Designing a nanobody against a poppy ubiquitin-like domain

The target is a ubiquitin-like domain-containing protein from Papaver, the poppy genus, and the sequence used here may represent just one domain of it. The binder is a 125-residue nanobody with three binding loops, CDR1, CDR2 and CDR3.

Target sequence: MSGNPGEATEHAGFISLKIKSNDGIEVFFWTKRNIKLLKLMIAYCDRKELDINTIVFLMDGTAIKAEQTPDELQLEDGDEIDAFEQQI

Starting nanobody: QVQLVESGGGSVQAGGSLRLSCAASGQTSSIFVVGWFRQAPGKEREGVAALRVSNGSTYYADSVKGRFTVSLDNAKNTVYLQMNSLKPEDTALYYCAASSLGFADTLDAKDYEYWGQGTQVTVSA

Predicted structure:
Amino acid sequence: MSGNPGEATEHAGFISLKIKSNDGIEVFFWTKRNIKLLKLMIAYCDRKELDINTIVFLMDGTAIKAEQTPDELQLEDGDEIDAFEQQI
Amino acid sequence: QVQLVESGGGSVQAGGSLRLSCAASGQTSSIFVVGWFRQAPGKEREGVAALRVSNGSTYYADSVKGRFTVSLDNAKNTVYLQMNSLKPEDTALYYCAASSLGFADTLDAKDYEYWGQGTQVTVSA
């Protein structure tokens, strides 16, 4: 018997998210809805060779906190997160 | 939180076959992708094959395409790498890896969180 979540062909419990910097480049992730977004933030910064302490992540102009999850923010498959360098 | 144990390595003549196993335990429901990597002496670790657990999609390095097959047994939480038509160039330490995050390029070792200890594959001429 398959151990796959749900009976549908979708990624049960996983959503795709895009992280977009102001240079227009997107990084695409799949993650579970109940995983802290800190994990995604760390992965993004490691991939881009950025210092996580210098980056702010925004959803619709509102800062995302590291301890929040996709479920808590009501993120949906295909949603975009903006990544910006902190201002002086 | 996820432990990976490889097995099935060994010595084989060129043209032979081996099947590697990667048994996963712990919080396995969080795994999005499982990948196989290899490292030959004096070389960089390279991606070999990957399977997205969420939908069953597979991906292969060009060097193994058509010879290697990755598959999943959900009931045993085990991913297999069937290696056919083995060449001396396939000699390496083979690692199983997993991640709770997915990325577009599934053969980039930097994107994997959990790693096994490796199993040696030796292919003699």
């Amino acid at each position: 018997m398959s151990g796959n979540p749900g009976e549908a062909t979708e990624h049960a419990g996983f959503i795709s998210l895009k992280i977009k910097s102001n240079d227009g480049i997107e990084v695409f992730f799949w993650t579970k809805r109940n995983i802290k977004l800190l994990k995604l933030m760390i992965a993004y910064c490691d991939r881009k060779e950025l210092d996580i302490n210098t980056i702010v992540f925004l959803m619709d102009g509102t800062a995302i906190k590291a301890e929040q999850t996709p479920d808590e923010l009501q993120l949906e498959d295909g949603d975009e997160i903006d990544a910006f360098e902190q201002q002086i | 939180q996820v432990q990976l144990v490889e097995s099935g390595g060994g010595s084989v003549q060129a043209g032979g076959s081996l099947r590697l196993s990667c048994a996963a335990s712990g919080q396995t429901s969080s795994i999005f992708v499982v990948g196989w990597f290899r490292q030959a002496p004096g070389k960089e670790r390279e991606g070999v094959a990957a399977l997205r657990v969420s939908n069953g999609s597979t991906y292969y390095a060009d060097s193994v395409k058509g010879r290697f097959t990755v598959s999943l047994d959900n009931a045993k939480n085990t991913v297999y790498l069937q290696m056919n038509s083995l060449k001396p160039e396939d000699t390496a330490l083979y690692y199983c890896a997993a991640s709770s995050l997915g990325f577009a390029d599934t053969l980039d070792a930097k994107d994997y969180e959990y790693w096994g200890q490796g199993t040696q594959v030796t292919v003699s001429a």

The site on the target spans strand residues (Phe14 and Val27 through Lys32), helical residues (Lys39, Leu40, Ala43, Tyr44, Asp46 and Arg47) and the loop residues His11 and Glu49. Numbering runs sequentially along each chain, without an antibody numbering scheme.

Every structure and binding effect described here is a computational prediction, not a measurement. Each round changes the parent sequence, meaning the best design so far, and is judged against it. The starting nanobody has no reliably modelled position on the target.

Round 1. Ala104→Leu, in CDR3, likely makes the nanobody a looser binder than the parent sequence. Leucine offers more hydrophobic surface than alanine, but neither version settles into a dependable complex, so no contact explains the difference. Ala104 stays.

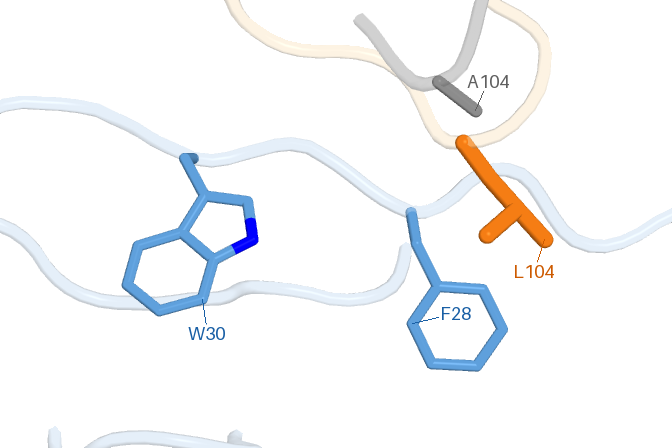
Ala104→Leu near target Phe28 and Trp30, with the old side chain in gray, the new one in orange and target residues in blue. Dashes in these pictures mark polar contacts in a single prediction; the description keeps to bonds found in a majority of the models.

Round 2. With Phe103→Leu and Ala104→Leu together in CDR3, the nanobody is predicted to bind more loosely. The pair trades an aromatic ring and a methyl group for two branched chains. The placement remains uncertain, and since Ala104→Leu is unfavorable alone, Leu103 cannot be blamed on this evidence. Both changes are dropped.

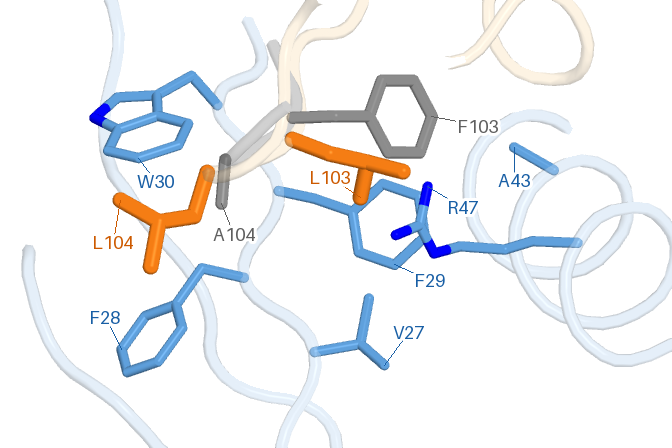
Phe103→Leu and Ala104→Leu, with target Val27, Phe28, Phe29, Trp30, Ala43 and Arg47.

Round 3. There is reason to expect that Gly102→Asn, also in CDR3, weakens binding. Glycine permits backbone shapes and close approaches that other residues find difficult, which may matter here, although there is no trustworthy complex to check this against. Gly102 stays.

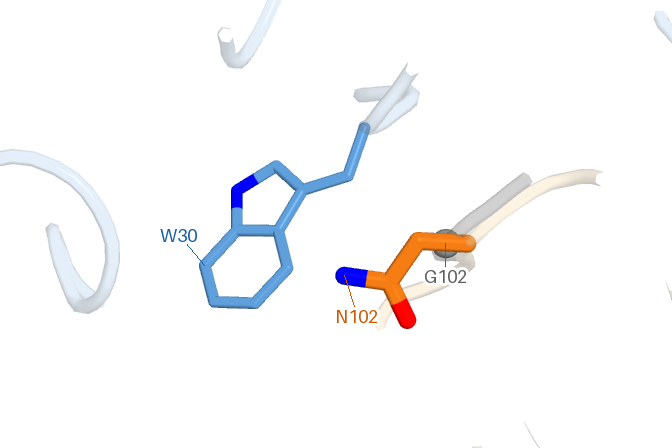
Gly102→Asn beside target Trp30.

Round 4. After Leu101→Ile and Thr106→Ser, both in CDR3, the predicted affinity is higher. A well-defined complex now appears, with Ile101 resting against the target's Phe29, Lys39 and Leu40, while Ser106 makes no consistent contact. Isoleucine branches closer to the backbone than leucine and may fit better between strand and helix. Serine could also help through loop shape, however, and neither change is tested alone. Both enter the parent sequence.

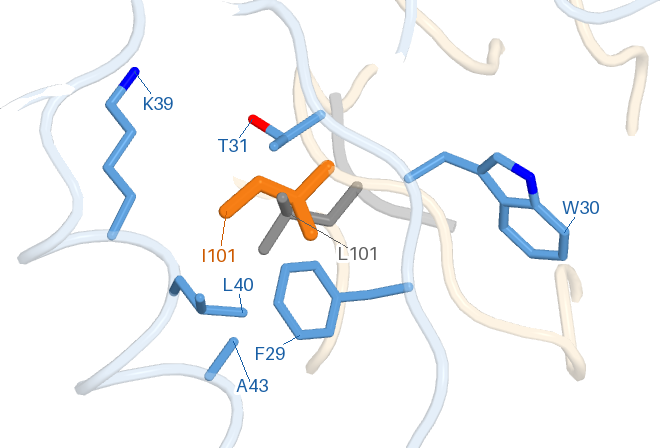
Leu101→Ile among target Phe29, Trp30, Thr31, Lys39, Leu40 and Ala43.

Round 5. Phe103→Asp likely makes the nanobody a much looser binder. In the parent sequence, this CDR3 ring lies against target Phe29, Ala43 and Arg47. Aspartate might in principle pair with the arginine, but the complex becomes uncertain. Burying a charge against a largely nonpolar patch is probably too costly. The change is discarded.

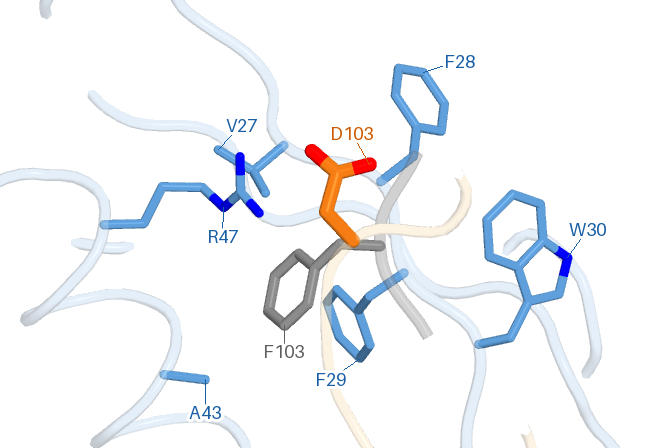
Phe103→Asp laid onto the earlier design's pose, with target Val27, Phe28, Phe29, Trp30, Ala43 and Arg47.

Round 6. With Phe103→Ala, the nanobody is expected to bind more loosely. Alanine brings no charge, yet the defined binding position disappears again. A methyl group presumably cannot span target Phe29, Ala43 and Arg47 as the ring does, suggesting that size matters as well as nonpolar character. Phe103 remains.

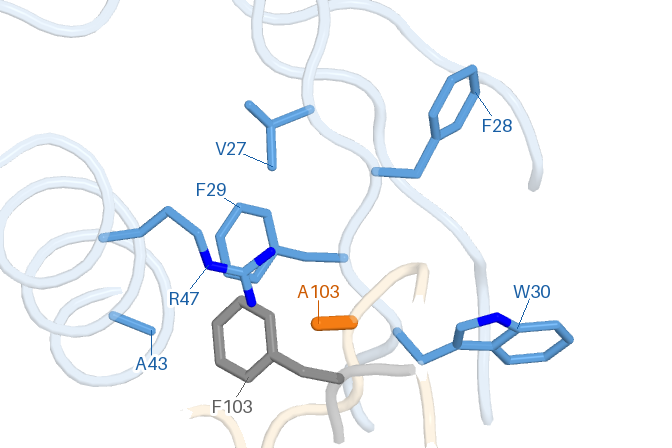
Phe103→Ala, with target Val27, Phe28, Phe29, Trp30, Ala43 and Arg47.

Round 7. There is reason to expect that Ser54→Pro, in CDR2, leaves binding about as strong as before. Serine touches target His11 and Phe14 and hydrogen-bonds to His11. Proline keeps both packing contacts but loses the bond, which therefore seems to contribute little overall. With no clear gain, Ser54 stays.

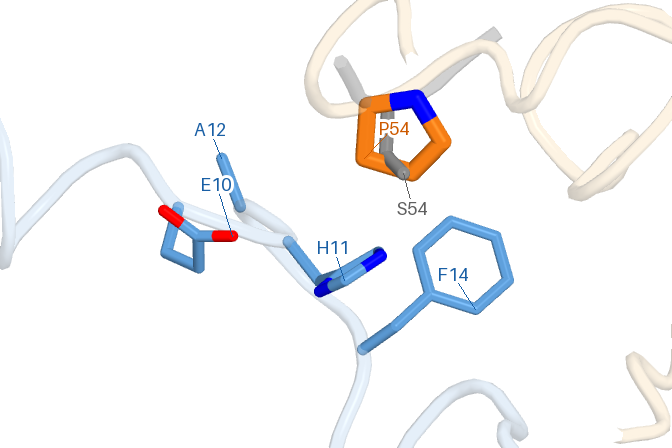
Ser54→Pro near target Glu10, His11, Ala12 and Phe14.

Round 8. After Ser29→Met, in CDR1, the predicted affinity is lower. The serine only grazes target Lys32, yet with the longer, nonpolar methionine the nanobody can no longer be placed reliably. So light a contact does not explain the loss. The parent sequence is unchanged.

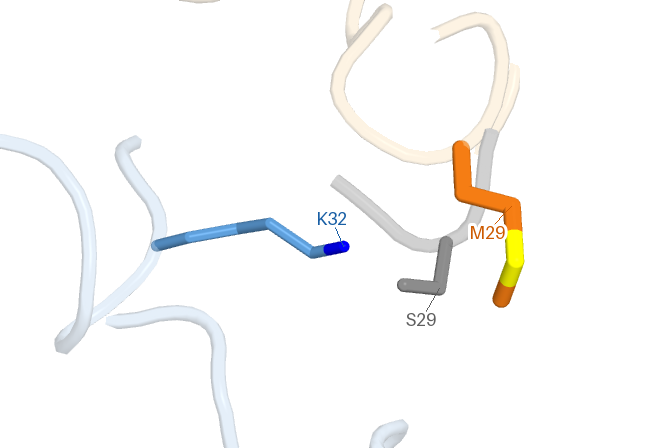
Ser29→Met near target Lys32.

Round 9. Phe32→Ala, in CDR1, likely makes the nanobody a much tighter binder. The phenylalanine lies against target His11, Phe14 and Trp30, whereas alanine touches Phe14 and makes a backbone hydrogen bond to Trp30. Elsewhere, binder Arg52 gains a hydrogen bond to target Ser16, and target Thr31 gains a backbone hydrogen bond from Ser100 and packing from Ile101. Binder Ser54 and Glu113 lose packing against His11 and Lys39, respectively. The bulky ring may have been holding the loops away from the target's strand. Ala32 is carried forward.

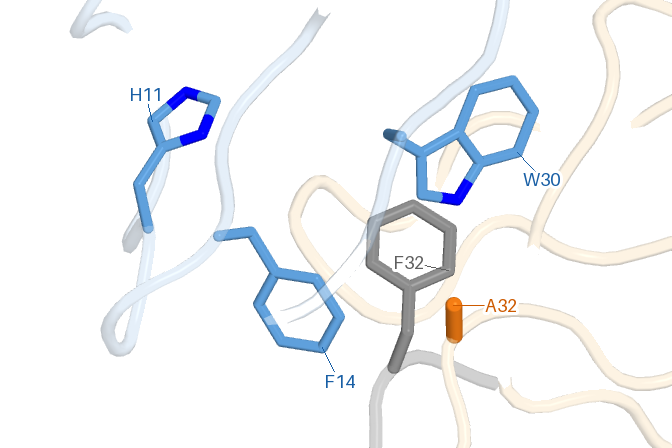
Phe32→Ala beside target His11, Phe14 and Trp30.

Round 10. With Phe103→Pro, the nanobody is predicted to bind far more loosely. The phenylalanine now covers target Val27 as well as Phe29, Ala43 and Arg47, and replacing it leaves no dependable complex. Like aspartate and alanine, proline lacks the broad ring this patch appears to need, and it also constrains the CDR3 backbone. It is rejected.

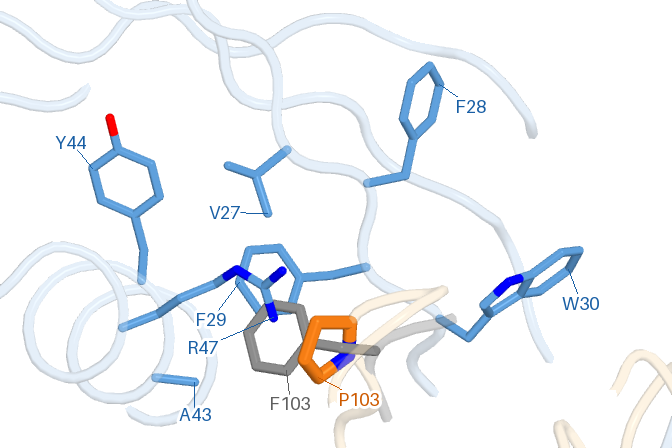
Phe103→Pro, with target Val27, Phe28, Phe29, Trp30, Ala43, Tyr44 and Arg47.

Round 11. There is reason to expect that Arg52→Pro in CDR2, together with Ile101→Met in CDR3, makes binding much weaker. Proline still touches target Trp30 but loses arginine's hydrogen bond to Ser16. Methionine keeps Phe29 and Lys39 but gives up isoleucine's contacts with Thr31, Leu40 and Ala43. The backbone hydrogen bonds from binder Ala32 and Ser100 also go, as does Ser54's contact with Phe14. New packing of binder Phe103 on Tyr44 and Ala104 on Trp30, plus a salt bridge from Asp105 to Arg47, evidently fails to compensate. Either a distorted CDR2 or a poorer fit against the helix could be responsible, and neither change is kept.

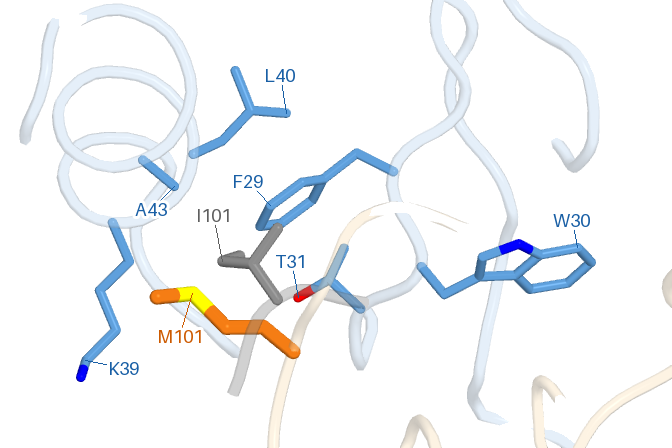
Ile101→Met among target Phe29, Trp30, Thr31, Lys39, Leu40 and Ala43.

Round 12. After Val33→Leu, in CDR1, the predicted affinity is about the same. Both side chains only brush target Trp30, so the extra carbon finds little to do. The backbone hydrogen bond between binder Ala104 and target Phe28 disappears without an evident net cost. Val33 stays.

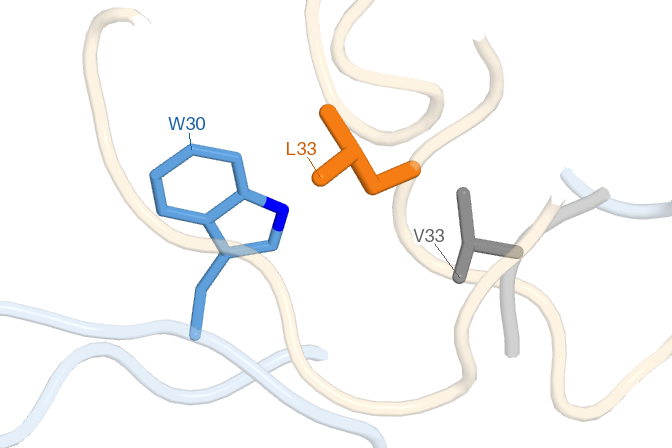
Val33→Leu beside target Trp30.

Round 13. Ser30→Leu, in CDR1, likely makes the nanobody neither appreciably tighter nor looser. Serine skims target Lys32, and leucine skims both Lys32 and Asn34. These polar neighbors at the rim probably offer little burial for a hydrophobic side chain. Ser30 is retained.

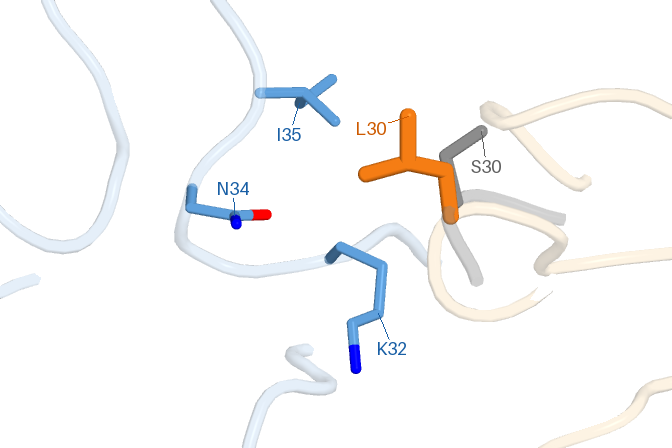
Ser30→Leu near target Lys32, Asn34 and Ile35.

Round 14. With Asn55→Leu, in CDR2, the nanobody is expected to bind much as before. Asparagine hardly reaches target Thr9, while leucine packs against His11 and Trp30. Binder Ala32 gains packing on Trp30, and Val53 gains packing on Phe14 and a backbone hydrogen bond to Trp30. However, the Ala32–Trp30 and Arg52–Ser16 hydrogen bonds and the Ile101–Thr31 contact are lost. Gains and losses appear to cancel, and Asn55 stays.

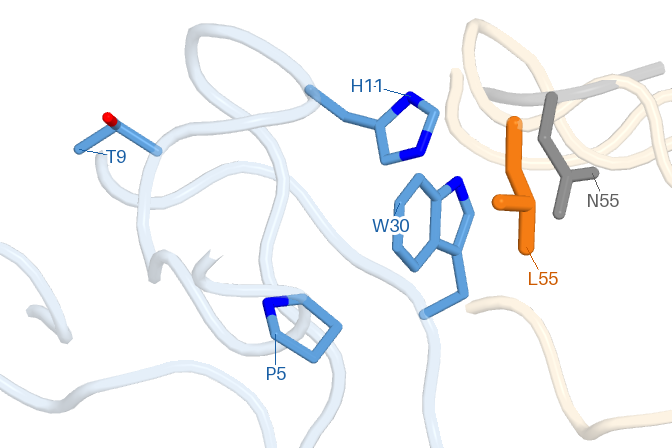
Asn55→Leu near target Pro5, Thr9, His11 and Trp30.

Round 15. There is reason to expect that Val33→Gln leaves binding essentially unchanged. Glutamine lies against target Trp30 more fully than valine does, but the backbone bond from binder Ala104 to target Phe28 is again lost. This CDR1 position seems to tolerate polar and nonpolar replacements without rewarding either. The parent sequence keeps valine.

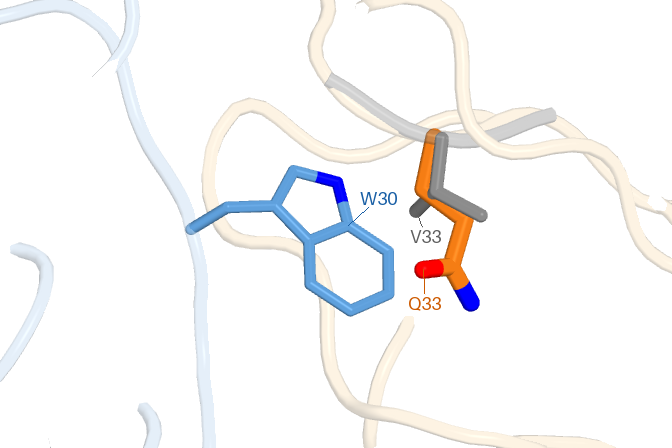
Val33→Gln beside target Trp30.

Round 16. After Arg52→Tyr, in CDR2, the predicted affinity is much higher. Tyrosine keeps the contact with target Trp30 and gives up the hydrogen bond to Ser16. Binder Ser54 and Ala104 now also pack against Trp30, and Val53 against Phe14, although the Ala32–Trp30 hydrogen bond and Ile101–Thr31 contact are lost. A flat aromatic ring plausibly suits the tryptophan better than a flexible, charged chain and helps neighboring residues close around it. Proline also touches Trp30 in round 11, but offers no comparable surface. Tyr52 joins the parent sequence.

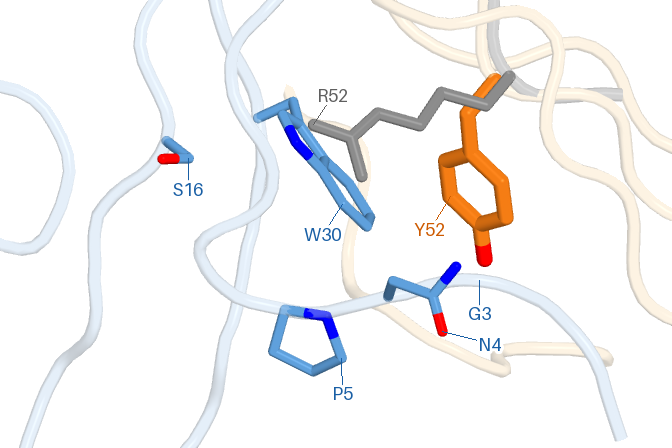
Arg52→Tyr near target Gly3, Asn4, Pro5, Ser16 and Trp30.

Round 17. Ile101→Ala with Ala104→Val, both in CDR3, likely makes the nanobody a far looser binder. In the parent sequence, Ile101 packs against target Phe29, Lys39, Leu40 and Ala43, while Ala104 touches Phe28 and Trp30 and shares a backbone hydrogen bond with Phe28. The variant has no reliable placement. Shrinking residue 101 may leave a cavity, and enlarging residue 104 may crowd the strand, consistent with the leucine in round 1. The two effects cannot be separated, and both changes are dropped.

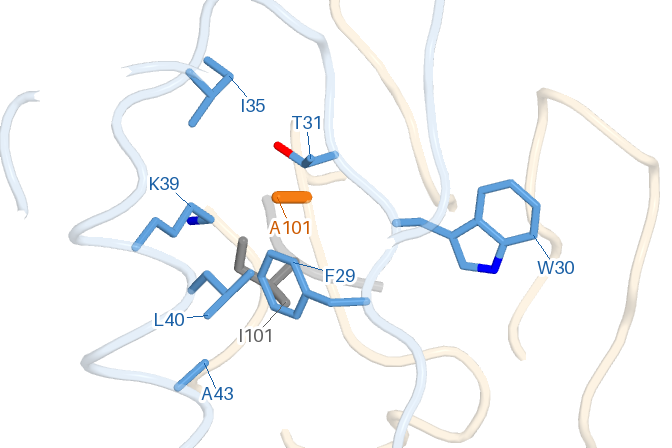
Ile101→Ala among target Phe29, Trp30, Thr31, Ile35, Lys39, Leu40 and Ala43.

The best design overall comes from round 16 and carries Phe32→Ala, Arg52→Tyr, Leu101→Ile and Thr106→Ser. It is predicted to bind far better than the starting nanobody, with a confidently modelled interface.

Final nanobody: QVQLVESGGGSVQAGGSLRLSCAASGQTSSIAVVGWFRQAPGKEREGVAALYVSNGSTYYADSVKGRFTVSLDNAKNTVYLQMNSLKPEDTALYYCAASSIGFADSLDAKDYEYWGQGTQVTVSA

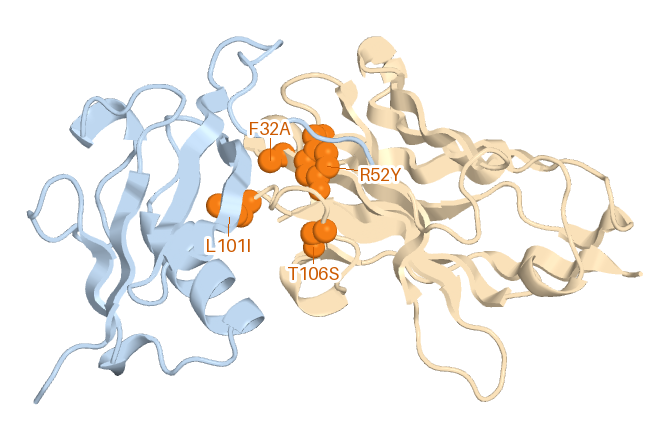
The whole final complex, with the target in pale blue, the binder in pale orange and side chains that differ from the start as orange spheres.

The predictions favor a CDR3 that runs along the target's strand and fills the space beside its helix. Binder Ser100, Gly102 and Ala104 make backbone hydrogen bonds to target Thr31, Trp30 and Phe28, respectively, and small residues seem best at 102 and 104. Between them, Phe103 supplies a large aromatic ring for target Val27, Phe29, Ala43 and Arg47. Branched, hydrophobic Ile101 covers Phe29, Lys39, Leu40 and Ala43, though its evidence comes only from paired changes.

Around target Trp30 and Phe14, the predictions favor aromatic tyrosine at binder position 52 and little bulk at 32, with Val53 and Ser54 completing the packing. Complementary charges border the modelled interface: binder Lys110 pairs with target Glu49, Asp111 with Arg47, and Glu113 with Lys39, which also hydrogen-bonds to binder Tyr114. No round tests those pairings directly.

The predictions argue against a small, charged or proline residue at binder position 103, larger side chains at 102 and 104, a bulky ring at 32 and methionine at 29. The replacements tried at 30, 33, 54 and 55 are tolerated but bring no clear predicted gain.